Biochemist: The target is a putative quinol monooxygenase from Solimonas.

Target sequence: MSLTHLAFVLAKPDCTGPLAARIAELAVEAAGEPGCIEFTIHQSSDDPALWFLYSSWQSAEALAEHLEHGSGRHFAEASGGLLEESMDVHSFIRRRPLRADTLAIAA

Starting binder: LLEALGLIDESMVEGITEEERLIFGVAMETAAKILERQLEKRAAGRTEEEKKEDEEDQVRVFMRMAEDFVEDLRSKN

Predicted structure:
Amino acid sequence: MSLTHLAFVLAKPDCTGPLAARIAELAVEAAGEPGCIEFTIHQSSDDPALWFLYSSWQSAEALAEHLEHGSGRHFAEASGGLLEESMDVHSFIRRRPLRADTLAIAA
Amino acid sequence: LLEALGLIDESMVEGITEEERLIFGVAMETAAKILERQLEKRAAGRTEEEKKEDEEDQVRVFMRMAEDFVEDLRSKN
């Protein structure tokens, strides 16, 4: 079961440069980690302090390894003093599509 | 900013998967909450007209982020 991970990151006003550097390092390192399907970073064009990090992982174990021992942990340690507020994070289990928005009817 | 979620219609999310649509919805709700908290921080000492301008600015931030994210998701399909 693959997972999708979302993280919203908001820099302190005087930390947009250092945060951008840490996010760029994170994206490069994460892309080389086992089980990373993709890792994409988005910076708001209207508010350069606001970032949205989108990633996909082959398994819950791969995502957990990233967060606990890999570049995700390194980023959390390096960015702790750079954020205006705590990161907003979400994880999603990618499920095989069911037919329509209702429960699948046994074929 | 919750009203801005209603500005996102089904034509905007065409071309992305059902799973991506769920992810997009959570992402935009999260963005709306962040921007609302920033509005609340700025509200102290501001006139009603300044508060209205701040809200309009944040709606623009929200809508452009939505458009950018959908375009990125579409490029992956």

Structural biologist: Every structure and binding effect here, however plausible, is computed rather than measured.

Biochemist: What does Ala31Glu + Ile34Leu + Gln38Arg do to the binder?

Structural biologist: It scores far below the starting design, with no reliable bound model. In the parent, these second-helix residues touch the target's Phe8, Leu50 and Leu10, and Gln38 hydrogen-bonds to its Glu85. A charge beside Phe8 could be costly, but the edits aren't separable.

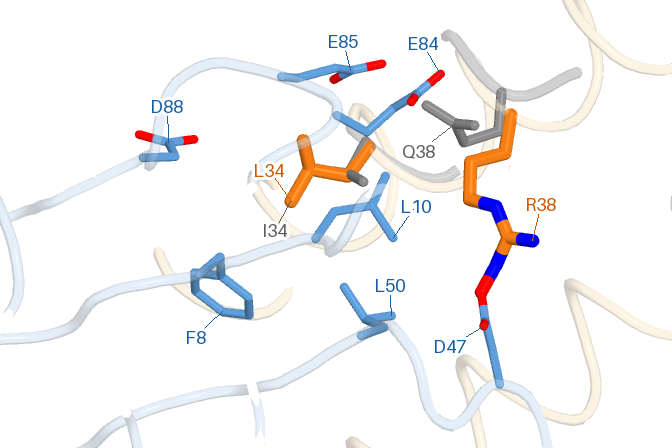
Ile34Leu and Gln38Arg near the target's Phe8, Leu10, Leu50 and Glu85, with old side chains gray, new ones orange and target residues blue. Throughout, dashed lines are the polar contacts of just the one model drawn; some don't hold up in repeat predictions, and the text doesn't count them.

Biochemist: And Glu18Phe + Ile23Phe + Arg60Tyr?

Structural biologist: The calculation strongly disfavors it and cannot place the binder with confidence. Positions 18 and 60 contribute little contact in the parent, whereas Ile23 nestles against the target's Thr4, Leu6 and Phe92. Crowding there is one possible cause.

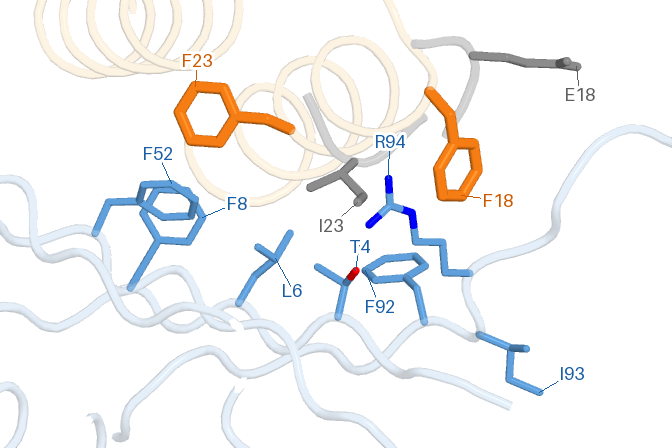
Ile23Phe and Glu18Phe with the target's Thr4, Leu6, Phe92 and Arg94.

Biochemist: What about Phe69Met, in the third helix?

Structural biologist: The modelled interaction is essentially unchanged, so the parent stays. Phe69 lies against the target's Phe52 and Tyr54; methionine keeps only Phe52. Contacts gained elsewhere, including binder Met65 with target Phe8, may compensate.

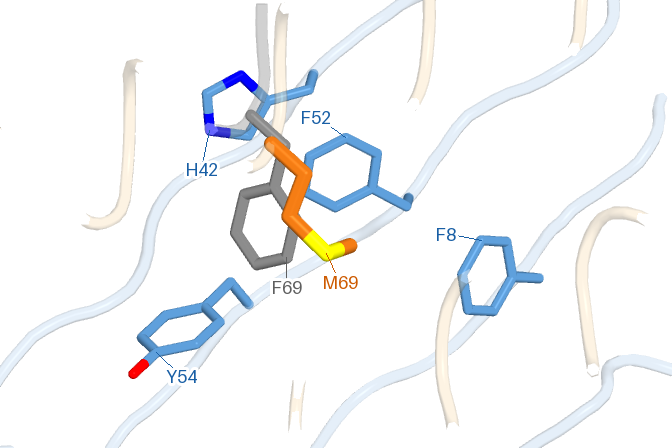
Phe69Met beside the target's Phe52 and Tyr54.

Biochemist: How does Thr30Ile fare?

Structural biologist: It scores below the parent, and its placement becomes uncertain. Thr30 touches the target's Phe8 and Asp88 and hydrogen-bonds to its His90. Isoleucine is larger and has no hydroxyl, so it probably suits this partly polar spot poorly.

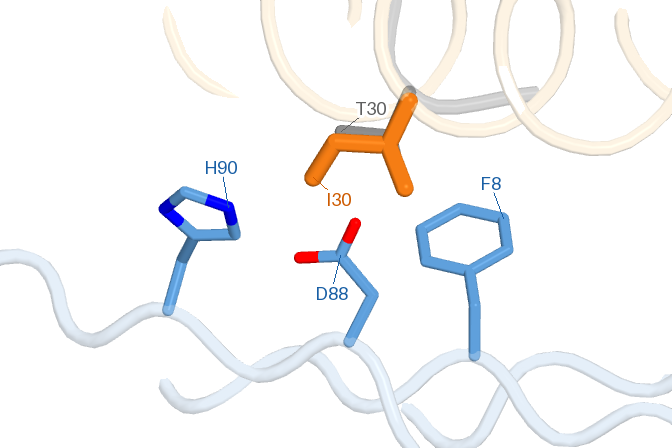
Thr30Ile among the target's Phe8, Asp88 and His90.

Biochemist: And Leu35His?

Structural biologist: The binder is much less likely to bind, by the model, and no dependable complex emerges. Leu35 only grazes the target's Leu50, so contacts don't explain this. The leucine might support the binder's own fold.

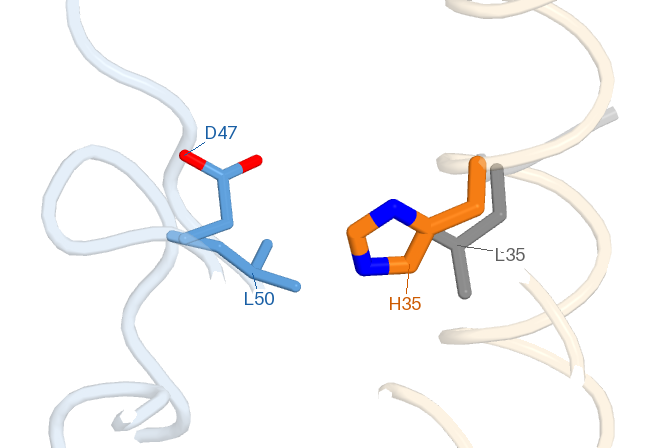
Leu35His near the target's Asp47 and Leu50.

Biochemist: What happens with Ala31Leu?

Structural biologist: The modelled interaction gets stronger, and this becomes the parent. Both side chains touch the target's Phe8, but leucine offers the ring more nonpolar surface, which plausibly helps. Elsewhere, binder Lys76 gains a salt bridge to target Glu38, while binder Asp72 loses its hydrogen bond to target His42.

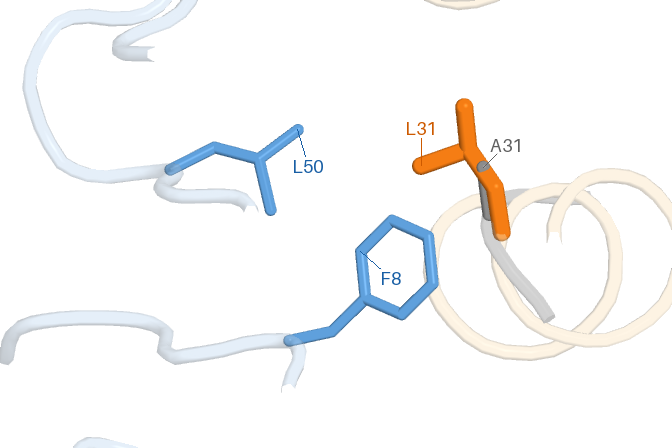
Ala31Leu beside the target's Phe8 and Leu50.

Biochemist: What does Met65Ile do?

Structural biologist: It is disfavored by the calculation. Met65 reaches the target's Ser44, Leu50 and Phe52, and isoleucine loses Phe52. A shorter, branched side chain apparently cannot extend as far across this patch.

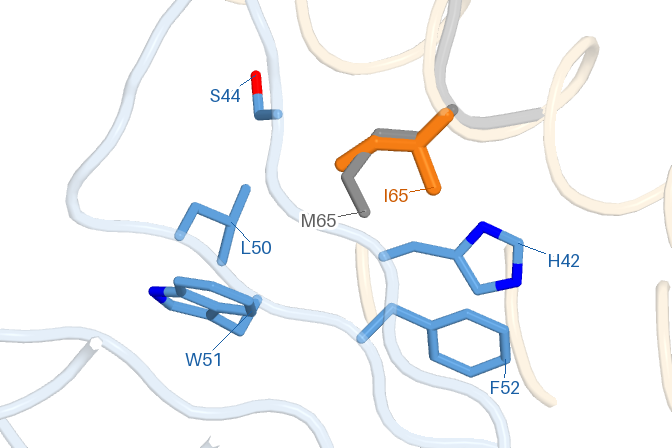
Met65Ile with the target's Ser44, Leu50 and Phe52.

Biochemist: How about Gln38Asn + Asp72His + Lys76Leu?

Structural biologist: The set is computed to be favorable and is carried forward. Binder Asn38 still touches target Leu10 but loses the hydrogen bond to Glu85. Where Asp72 touched the target's His42, His72 hydrogen-bonds to its Glu38 and rests against Thr40 and Tyr54. Leu76 gives up the salt bridge to that glutamate but stays on Tyr54. Replacing an acid near a target acid makes chemical sense, though no single edit can claim the gain.

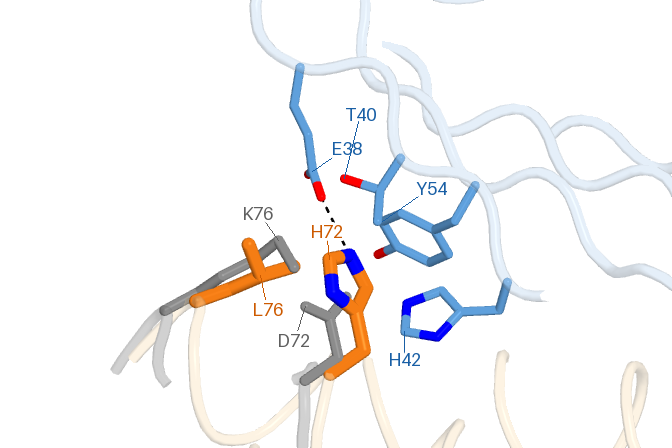
Asp72His and Lys76Leu near the target's Glu38, Thr40, His42 and Tyr54.

Biochemist: And Leu31Ala + Phe69Met + His72Asn?

Structural biologist: That scores far below the parent, without a trustworthy bound arrangement. It alters side chains that cover the target's Phe8, Leu50, Phe52 and Tyr54, and removes the histidine bonded to its Glu38. Phe69Met alone was tolerated earlier, so undoing Leu31, losing His72 or the combination may be responsible.

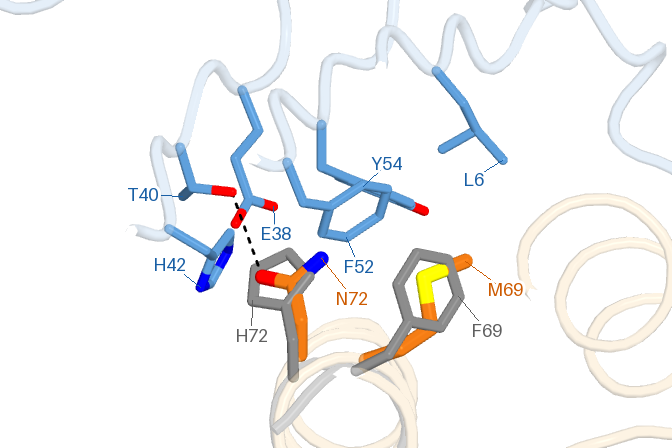
His72Asn and Phe69Met with the target's Glu38, Thr40, Phe52 and Tyr54.

Biochemist: What comes of Asp57His?

Structural biologist: The modelled interaction gets weaker. Asp57 has no lasting target contact, while histidine hydrogen-bonds to the backbone of target Asp46. Binder Met65 loses touch with target Trp51, but the contacts don't clearly explain the decline. An added hydrogen bond is no guarantee of improvement.

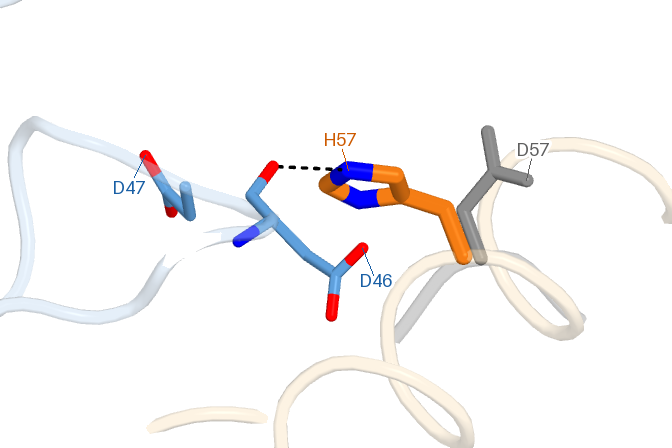
Asp57His near the target's Asp46 and Asp47.

Biochemist: What about Met65Asn?

Structural biologist: It is computed to be highly unfavorable. Asparagine hydrogen-bonds to the target's Ser44 but abandons Leu50, Trp51 and Phe52. Binder Thr30 also switches its hydrogen bond from target His90 to Asp88. A short polar group seems a poor substitute for methionine's nonpolar reach.

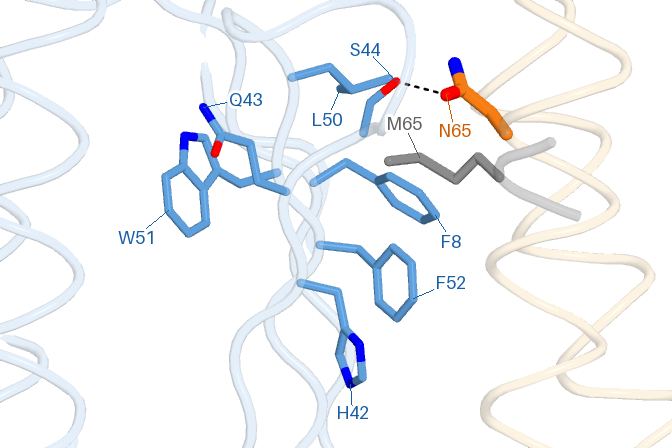
Met65Asn with the target's Ser44, Leu50, Trp51 and Phe52.

Biochemist: And Glu19Gly + Arg60Gln + Met65Ile?

Structural biologist: By the model, binding is far less likely, and the binder finds no convincing position. Glu19 forms a salt bridge with the target's Arg94 and a hydrogen bond to its Arg95 backbone; glycine removes that side chain and can loosen a helix. Arg60 only brushes target Asp46. Met65Ile was already disfavored alone, so the cost may be shared.

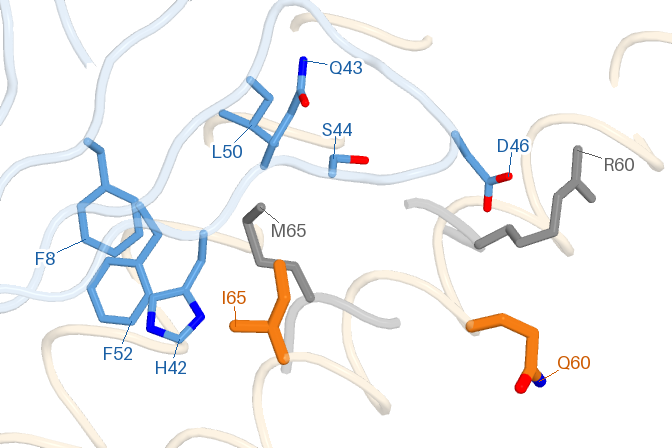
Met65Ile and Arg60Gln near the target's Ser44, Asp46, Leu50 and Phe52.

Biochemist: How does Met65Leu + Asp68Glu + Phe69Glu come out?

Structural biologist: The calculation heavily disfavors it and yields no credible complex. Binder Asp68 hardly meets the target, but Met65 and Phe69 cover its nonpolar strand surface around Phe52. Burying a glutamate there is probably expensive, although this round doesn't isolate it.

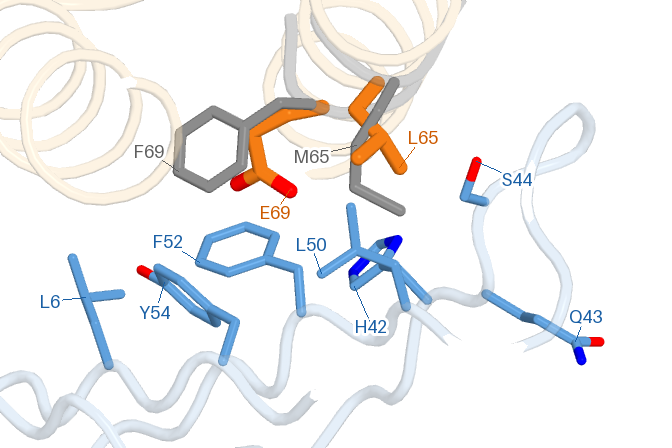
Met65Leu and Phe69Glu with the target's Leu6, Leu50, Phe52 and Tyr54.

Biochemist: What does Lys41Arg do?

Structural biologist: It scores above the parent and replaces it. Lysine already forms salt bridges with Glu84 and Glu85 in a target loop. Arginine keeps both and also lies against Glu84, so its broad guanidinium group probably fits the acidic pair better.

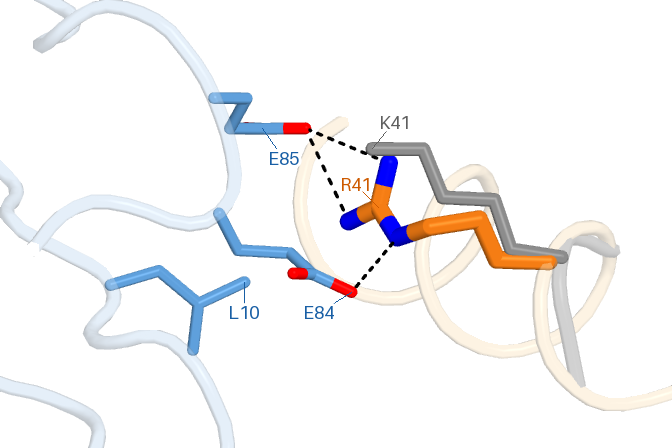
Lys41Arg beside the target's Glu84 and Glu85.

Biochemist: And Ala27Gly?

Structural biologist: The predicted binding is about level, and the parent is kept. Alanine sits against the target's Phe8, while glycine only skims Leu6 and Phe8. Binder Ile23 picks up target Arg94. The methyl group appears dispensable, though removing it brings no benefit.

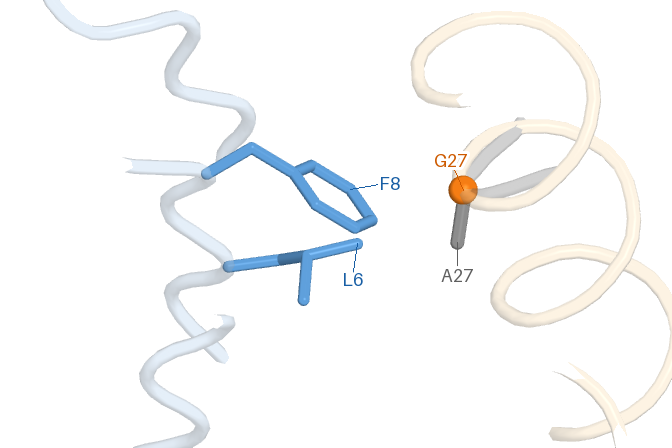
Ala27Gly near the target's Leu6 and Phe8.

Biochemist: What about Lys33Arg + Asp57His + Phe69Leu?

Structural biologist: It scores much like the parent and isn't adopted. Position 33 stays clear of the target, and His57 again bonds to the backbone of target Asp46. Leu69 keeps the target's Phe52 but loses Leu6 and Tyr54. That echoes the tolerance for methionine here, though opposing effects could be cancelling.

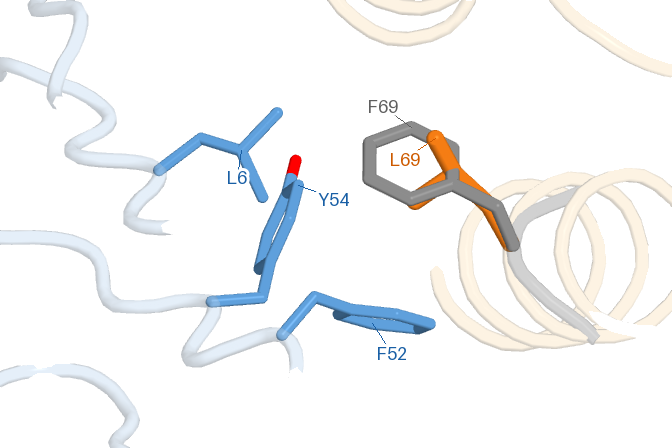
Phe69Leu with the target's Leu6, Phe52 and Tyr54.

Biochemist: How does Met65Phe fare?

Structural biologist: The modelled interaction gets much weaker. The ring keeps the target's Phe8 and Phe52 but loses Ser44, Leu50 and Trp51. The salt bridge to target Arg94 also passes from binder Glu19 to Glu20, suggesting a shifted fit. Considering isoleucine and asparagine too, the site seems to need methionine's length and flexibility as well as its nonpolar character.

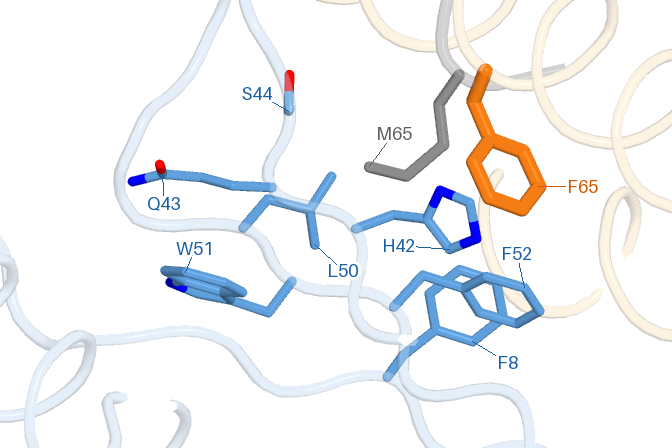
Met65Phe among the target's Phe8, Ser44, Leu50, Trp51 and Phe52.

Biochemist: Which design is best overall?

Structural biologist: The one carrying Ala31Leu + Gln38Asn + Lys41Arg + Asp72His + Lys76Leu. It scores far above the start, with a confidently predicted interface.

Final binder: LLEALGLIDESMVEGITEEERLIFGVAMETLAKILERNLERRAAGRTEEEKKEDEEDQVRVFMRMAEDFVEHLRSLN

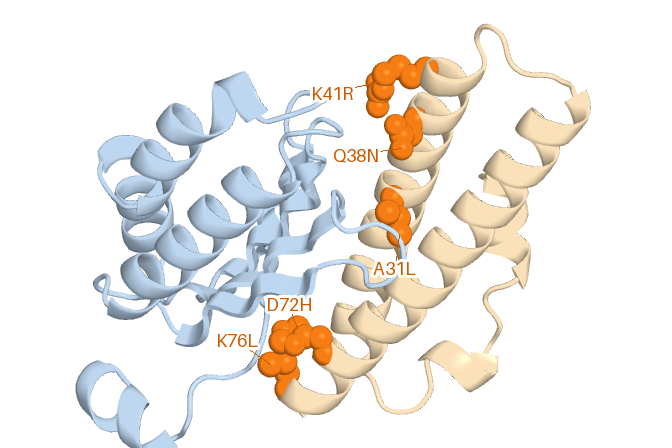
The final complex, with the target pale blue, the binder pale orange and side chains that differ from the start as orange spheres.

Biochemist: So what does this target want from a binder?

Structural biologist: The predictions favor two helices laying nonpolar side chains across its strands. Binder Leu31 and Ile34 cover target Phe8, Ile23 and Val26 meet target Phe92, and Met65 spans the patch around target Leu50 and Phe52. Binder Phe69, Leu73 and Leu76 gather at target Tyr54. Position 69 seems to accept other sizable nonpolar residues, while methionine beats every replacement tried at 65.

Around that core, the predictions favor matched polar partners: binder Thr30 with target His90, His72 with target Glu38, and Glu19 with target Arg94. Binder Arg37, Arg41 and Arg64 answer the target's acidic Glu84, Glu85, Asp88 and Asp46.

The calculations argue against short, branched or aromatic residues at binder position 65, isoleucine at 30 and histidine at 35. More tentatively, since those edits came in groups, they discourage acids at 31 or 69, a bulky ring at 23 and glycine at 19.